# Nanobody edits against flagellar FliJ

The target is the flagellar protein FliJ from Ruthenibacterium: MKKFEFSLQKMQRYKQQILDKEKALLAALQNKRDRIQNQIAGLEAFLVEQSHELQARQAKGMSAAELAGHNFIVQNTRTRLEDLRLELLNAEKELEEQRKIVMQASQEVKSIDKLEEKQLEEYQLEASRAENEERMEMLTMTK

The starting nanobody, numbered sequentially along the chain: QVQLQESGGGLVQAGGSLRLSCAASGNILRLYGLGWYRQAPGKEREFVAAINTGGNTAYADSVKGRFTISRDNAKNTVYLQMNSLKPEDTAVYYCASADGLYWGQGTQVTVSS

A model of the two together, with the target as the first chain:
Amino acid sequence: MKKFEFSLQKMQRYKQQILDKEKALLAALQNKRDRIQNQIAGLEAFLVEQSHELQARQAKGMSAAELAGHNFIVQNTRTRLEDLRLELLNAEKELEEQRKIVMQASQEVKSIDKLEEKQLEEYQLEASRAENEERMEMLTMTK
Amino acid sequence: QVQLQESGGGLVQAGGSLRLSCAASGNILRLYGLGWYRQAPGKEREFVAAINTGGNTAYADSVKGRFTISRDNAKNTVYLQMNSLKPEDTAVYYCASADGLYWGQGTQVTVSS
Repeated sequence: MKKFEFSLQKMQRYKQQILDKEKALLAALQNKRDRIQNQIAGLEAFLVEQSHELQARQAKGMSAAELAGHNFIVQNTRTRLEDLRLELLNAEKELEEQRKIVMQASQEVKSIDKLEEKQLEEYQLEASRAENEERMEMLTMTK
Repeated sequence: QVQLQESGGGLVQAGGSLRLSCAASGNILRLYGLGWYRQAPGKEREFVAAINTGGNTAYADSVKGRFTISRDNAKNTVYLQMNSLKPEDTAVYYCASADGLYWGQGTQVTVSS
């Protein structure tokens, strides 16, 4: 009796390799999104601190030149934040698209795995039938 | 354009609690940190609490342990839970973006002794 061989074994291994690769890309995209979030959080914390410093300096008296310098820093930081927010939006779109790709790849692996289970069950049934036929032949030979 | 709308202010007895809400237009809590500021009559506006895009929080020393800031991204809303309120907490409370660019119109909180 032949040992079990899954007829689509090479395709099964290929689909699993694709799934693993897409999962690795998903993890990389999650890290990219997290780095951008951290950059935004850092600049926002900086702006909150600058607001407190401005308030304290105004209480002590502040020159027009000092105020203009503060406003320049705040304006530049807000421009950087706008760029980072656009990057975050794009990173989240990439992440969502990759989640869909991983879901599809996972479903394809599941489908092939189910086909393997079905072929294994049929193989096991055929093996049991062959064993029963051999036992019946032995019984008739011994009389 | 970001529009911020505060609600939940009112009159409360000392020791009481209030919850303020800040509803933001659009789907912006993923992109903007938000915070709460307050201004009592004749005083300068002061920082109360903030929550960044990653969910980390910061509090003024005067409110630590009494106030809790949180957010609900599905409702695009930030909350300020104010417990153990004192008369010195009386102020107009403003919701603002952490970058200082967008401000709500404010909601009055009055704590009677």

All structures and binding outcomes here were predicted computationally, not measured.

## Lys30, Val33 and Asn99

Lysine in place of Arg30 and valine in place of Gly33 (both in the binder's CDR1), with asparagine in place of Asp99 (CDR3), were predicted to weaken binding. The starting design was the reference, and neither it nor the variant could be placed reliably on FliJ, so contacts offered no explanation.

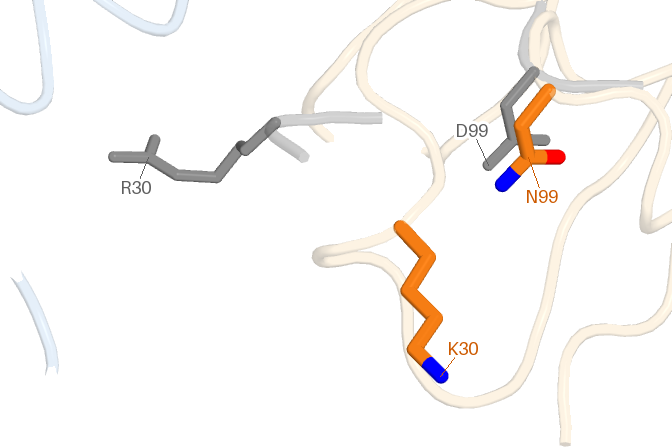
Binder Lys30 and Asn99 in orange, with the old side chains overlaid in gray; no target residue, otherwise blue, is close enough to appear. In every panel, a dashed line is a polar contact in that particular model; the description keeps to bonds found in a majority of the models.

## Glu32 and Met53

With glutamate in place of Tyr32 (CDR1) and methionine in place of Thr53 (CDR2), predicted binding was weaker. Adding a negative charge and a flexible hydrophobic side chain left the pose unresolved.

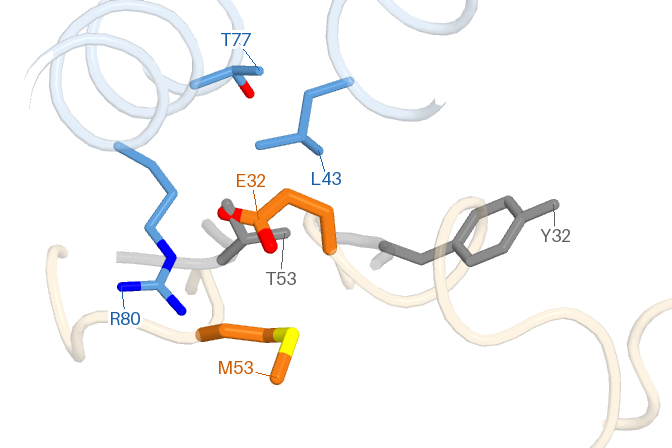
Binder Glu32 and Met53 near target Leu43, Thr77 and Arg80, with the reference overlaid.

## Leu53

Leucine in place of Thr53 was predicted to be harmful. It traded a hydroxyl for hydrophobic bulk, without yielding a dependable interface.

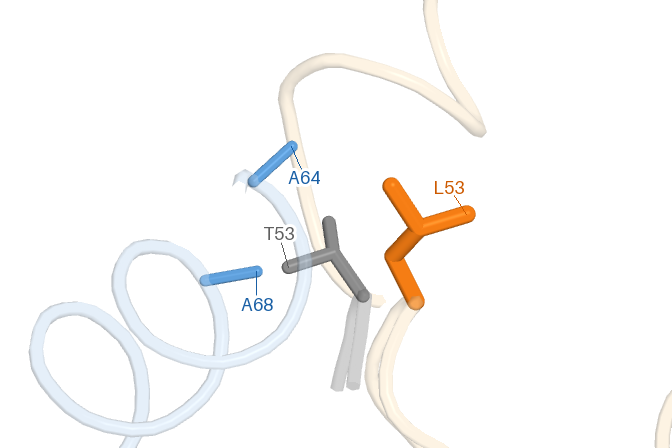
Binder Leu53 near target Ala64 and Ala68, with the reference overlaid.

## Glu31, Val33 and Gln100

A variant with glutamate in place of Leu31, valine in place of Gly33 and glutamine in place of Gly100 was predicted to bind more weakly. Losing two glycines could restrict CDR1 and CDR3, but the pose was too uncertain to tell.

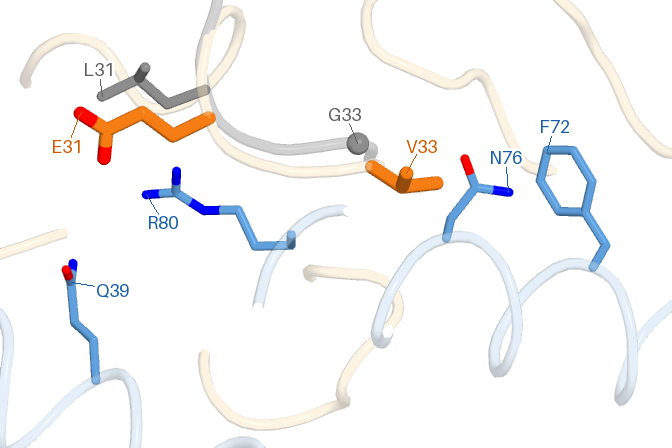
Binder Glu31 and Val33 near target Phe72, Asn76 and Arg80, with the reference overlaid.

## Arg99

Arginine in place of Asp99 was predicted to destabilize the complex. This reversed a CDR3 charge, though no partner could be trusted for either residue.

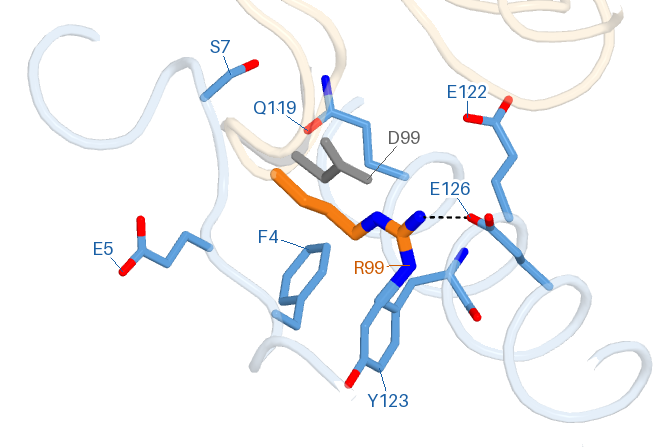
Binder Arg99 near target Glu5, Glu122 and Glu126, with the reference overlaid.

## Asp52, His53 and Arg101

Aspartate in place of Asn52, histidine in place of Thr53 and arginine in place of Leu101 gave weaker predicted binding. The new charges in CDR2 and CDR3 brought no well-defined pose.

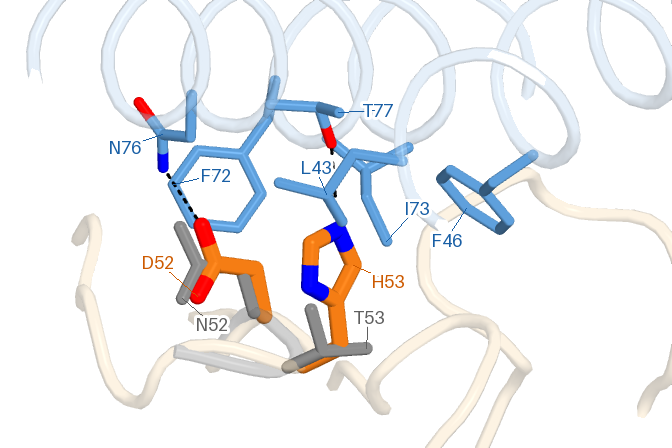
Binder Asp52 and His53 near target Phe46, Phe72 and Asn76, with the reference overlaid.

## Val30, Asn99 and Ala101

Valine in place of Arg30, asparagine in place of Asp99 and alanine in place of Leu101 were together predicted to be harmful. Two charges were removed and a hydrophobic side chain shortened, and placement remained uncertain.

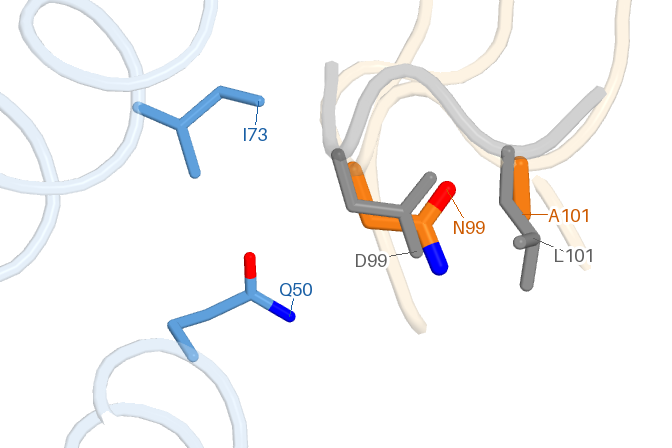
Binder Asn99 and Ala101 near target Gln50 and Ile73, with the reference overlaid.

## Thr31

Threonine in place of Leu31 was predicted to weaken binding. It made CDR1 more polar, but no reliable contacts showed why that mattered. The starting design remained the reference.

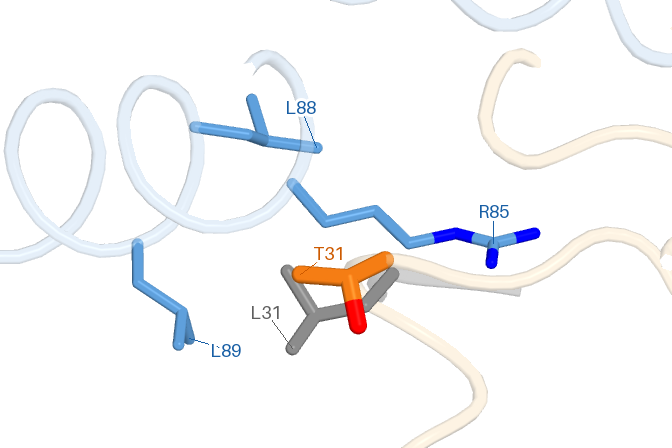
Binder Thr31 near target Arg85, Leu88 and Leu89.

## Val53 and Val101

With valine in place of Thr53 and valine in place of Leu101, the nanobody was predicted to bind far more tightly. It now had a credible pose on the target's helices: Val53 rested against target Gln37 and Ile40, and Val101 against target Arg78.

Valine has threonine's shape with a methyl replacing the hydroxyl, which plausibly suited the nonpolar Ile40. The other valine may have fitted along the hydrocarbon stem of Arg78. Neither was tested alone, and both were carried into the new reference.

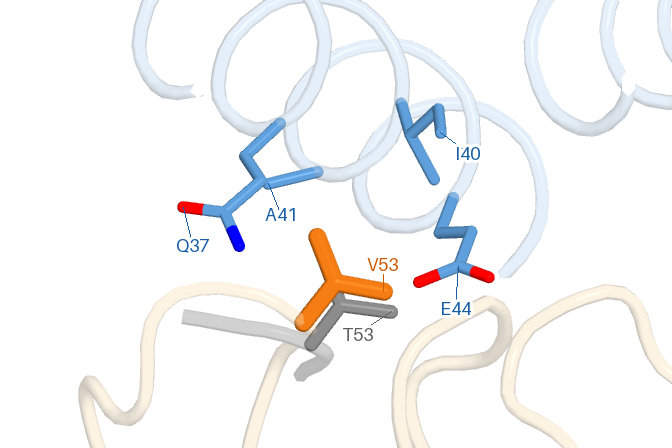
Binder Val53 beside target Gln37, Ile40, Ala41 and Glu44.

## Asp30 and Leu32

Aspartate in place of Arg30 and leucine in place of Tyr32 were predicted to destabilize the complex severely. In the reference, Arg30 only grazed target Leu88, while Tyr32 lay against target Arg85. The variant had no reliable pose. Losing an aromatic face beside the arginine may have contributed, as may the charge reversal.

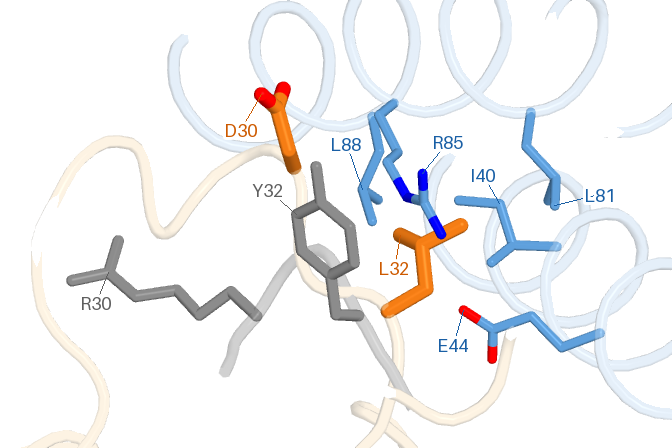
Binder Asp30 and Leu32 overlaid on the reference pose, near target Leu81, Arg85 and Leu88.

## Ile31 and Tyr53

Predicted binding was much weaker with isoleucine in place of Leu31 and tyrosine in place of Val53. Leu31 had nestled against target Arg85, Leu88 and Leu89, hydrogen bonding to Arg85 through its backbone, while Val53 had covered target Gln37 and Ile40. The pose became uncertain again, possibly because earlier branching at 31 or a bulky ring at 53 disturbed the fit.

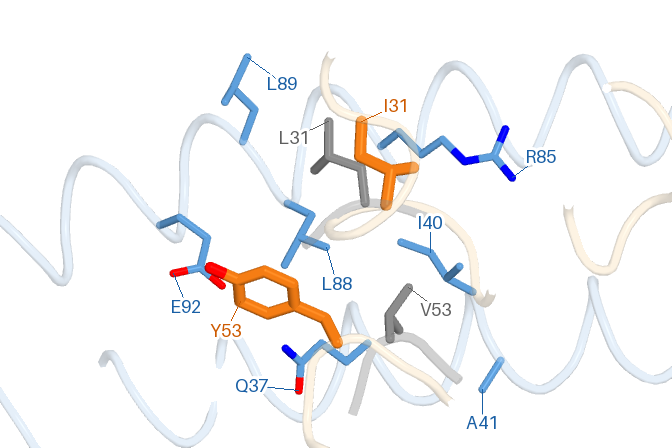
Binder Ile31 and Tyr53 overlaid on the reference pose, near target Gln37, Ile40, Arg85 and Leu89.

## Tyr30

Tyrosine in place of Arg30 was predicted to be harmful. Both side chains just brushed target Leu88, so the contacts did not explain the difference, though the lost positive charge may have mattered.

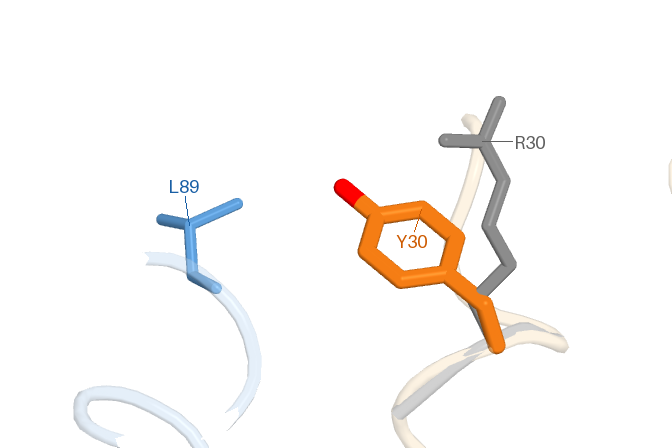
Binder Tyr30 near target Leu89.

## Asn54

Asparagine in place of Gly54 (CDR2) was predicted to strengthen binding. Glycine had scarcely reached target Gln37. Asparagine lay against target Gln37 and Ala41 and hydrogen bonded to target Asn38, suggesting that a short amide suited this partly polar patch.

Contacts also appeared elsewhere. Binder Asn52 met target Glu44, framework Phe47 met target Val48, and the backbone of framework Arg45 hydrogen bonded to target Gln55. This variant became the reference.

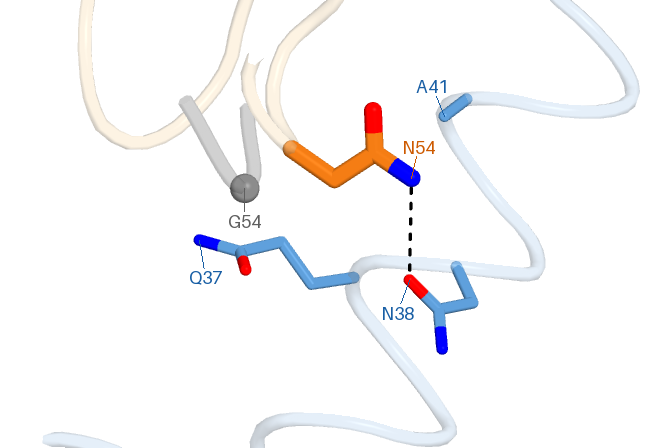
Binder Asn54 beside target Gln37, Asn38 and Ala41.

## Ser30, Tyr52 and Tyr53

Serine in place of Arg30, tyrosine in place of Asn52 and tyrosine in place of Val53 were predicted to weaken binding greatly. In the current reference Arg30 formed a salt bridge with target Glu92, whereas serine made no lasting contact.

Tyr52 kept target Ala41 and Glu44 and added Ala45 and Val48. Tyr53 reached target Leu88 but lost packing on Ala41 and Glu44. Binder Asn54 also left target Gln37, and the binder's own Glu44 left target Gln55. The rings' extra reach apparently did not offset the lost salt bridge or a possible strain on CDR2.

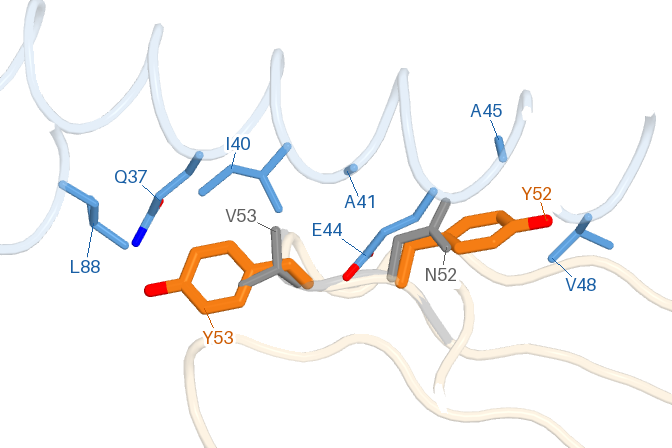
Binder Tyr52 and Tyr53 beside target Ile40, Glu44, Val48 and Leu88.

## Phe31 and Tyr100

The variant with phenylalanine in place of Leu31 and tyrosine in place of Gly100 was predicted to bind more weakly. Phe31 reproduced leucine's contacts. Where Gly100 had skimmed target Arg78, Tyr100 leaned on target Leu47 and hydrogen bonded to its backbone. Binder Glu44 again lost target Gln55, but the contacts gave no clear cause.

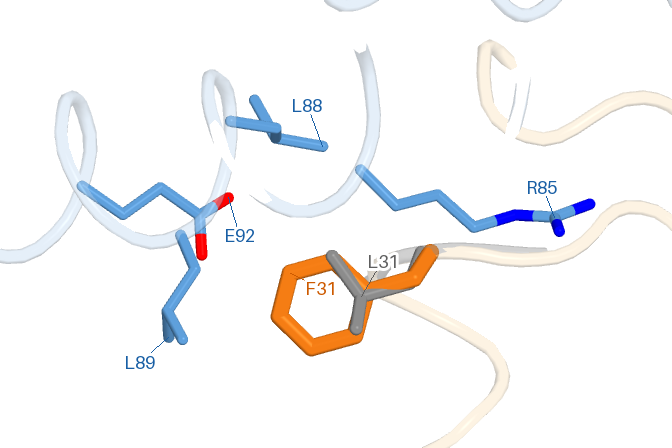
Binder Phe31 beside target Arg85, Leu88, Leu89 and Glu92.

## Leu30 and Ile53

Leucine in place of Arg30 and isoleucine in place of Val53 were predicted to destabilize the complex. Leu30 touched target Glu92 but could not pair with its charge, a plausible cost. Ile53 kept its backbone hydrogen bond to target Glu44, yet both it and binder Asn52 stopped packing against that residue. The binder's Asn54 and Glu44 lost target Gln37 and Gln55, respectively.

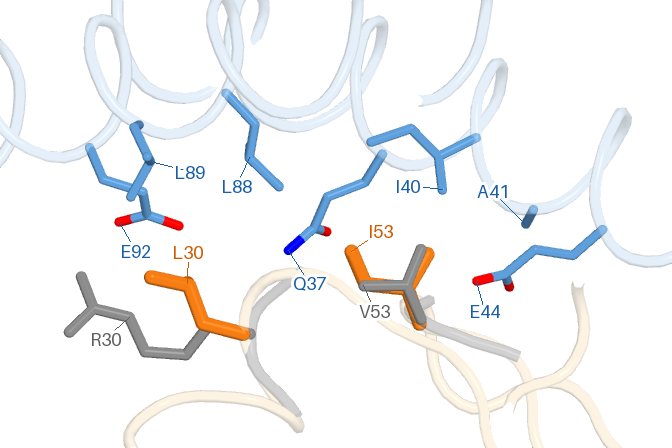
Binder Leu30 and Ile53 near target Ile40, Glu44, Leu89 and Glu92.

## Val52, Leu53 and Ile58

With valine in place of Asn52, leucine in place of Val53 and isoleucine in place of Ala58, all in CDR2, predicted binding was stronger. Val52 kept target Ala41 and Glu44. Leu53 packed only against target Gln37 and Ile40, retaining the backbone hydrogen bond to Glu44. Ala58 had lacked a steady partner, whereas Ile58 reached target Ala45 and Val48.

Covering that nonpolar patch may have helped, although no edit was isolated. The Asn54 and Glu44 contacts with target Gln37 and Gln55 disappeared here too, so they seemed dispensable. Leu53 alone had been predicted to harm the starting design, suggesting that context mattered. All three edits were kept.

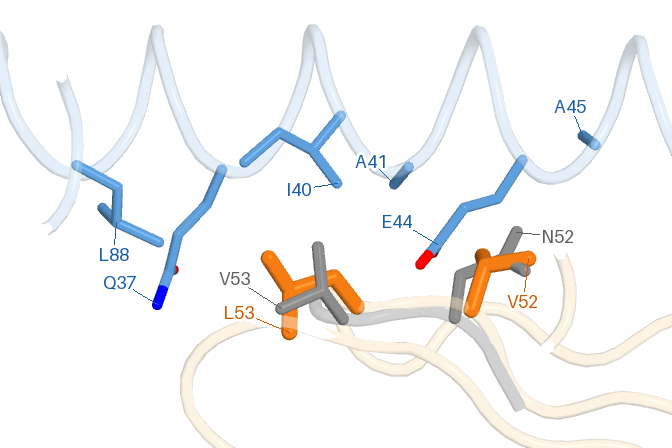
Binder Val52 and Leu53 beside target Gln37, Ile40, Ala41 and Glu44.

## What FliJ wants from a binder

That last variant was the best overall, predicted to bind far more tightly than the start through its Val52, Leu53, Asn54, Ile58 and Val101 combination: QVQLQESGGGLVQAGGSLRLSCAASGNILRLYGLGWYRQAPGKEREFVAAIVLNGNTIYADSVKGRFTISRDNAKNTVYLQMNSLKPEDTAVYYCASADGVYWGQGTQVTVSS

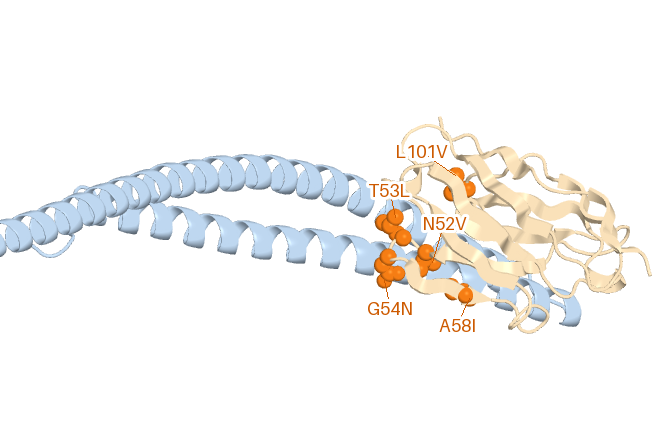
The final complex, with FliJ pale blue, the nanobody pale orange and the changed side chains as orange spheres.

The predictions favored aliphatic side chains at binder positions 52, 53 and 58, along the target helix from Gln37 to Val48, with Asn54 hydrogen bonding to target Asn38. The backbones of binder Gly33 and Leu53 bonded to target Glu44, while framework Phe47 covered target Val48 and His52.

On the other helical stretch, they favored keeping Arg30 opposite target Glu92, hydrophobic Leu31 against target Leu88 and Leu89, and aromatic Tyr32 on target Arg85. Binder Asp99 formed a salt bridge with that same arginine, and compact Val101 rested on target Arg78.

The predictions argued against replacing Arg30 or Asp99, and against aromatic rings at 31, 52, 53 or 100. Most of those edits came in combinations, so the individual warnings are tentative.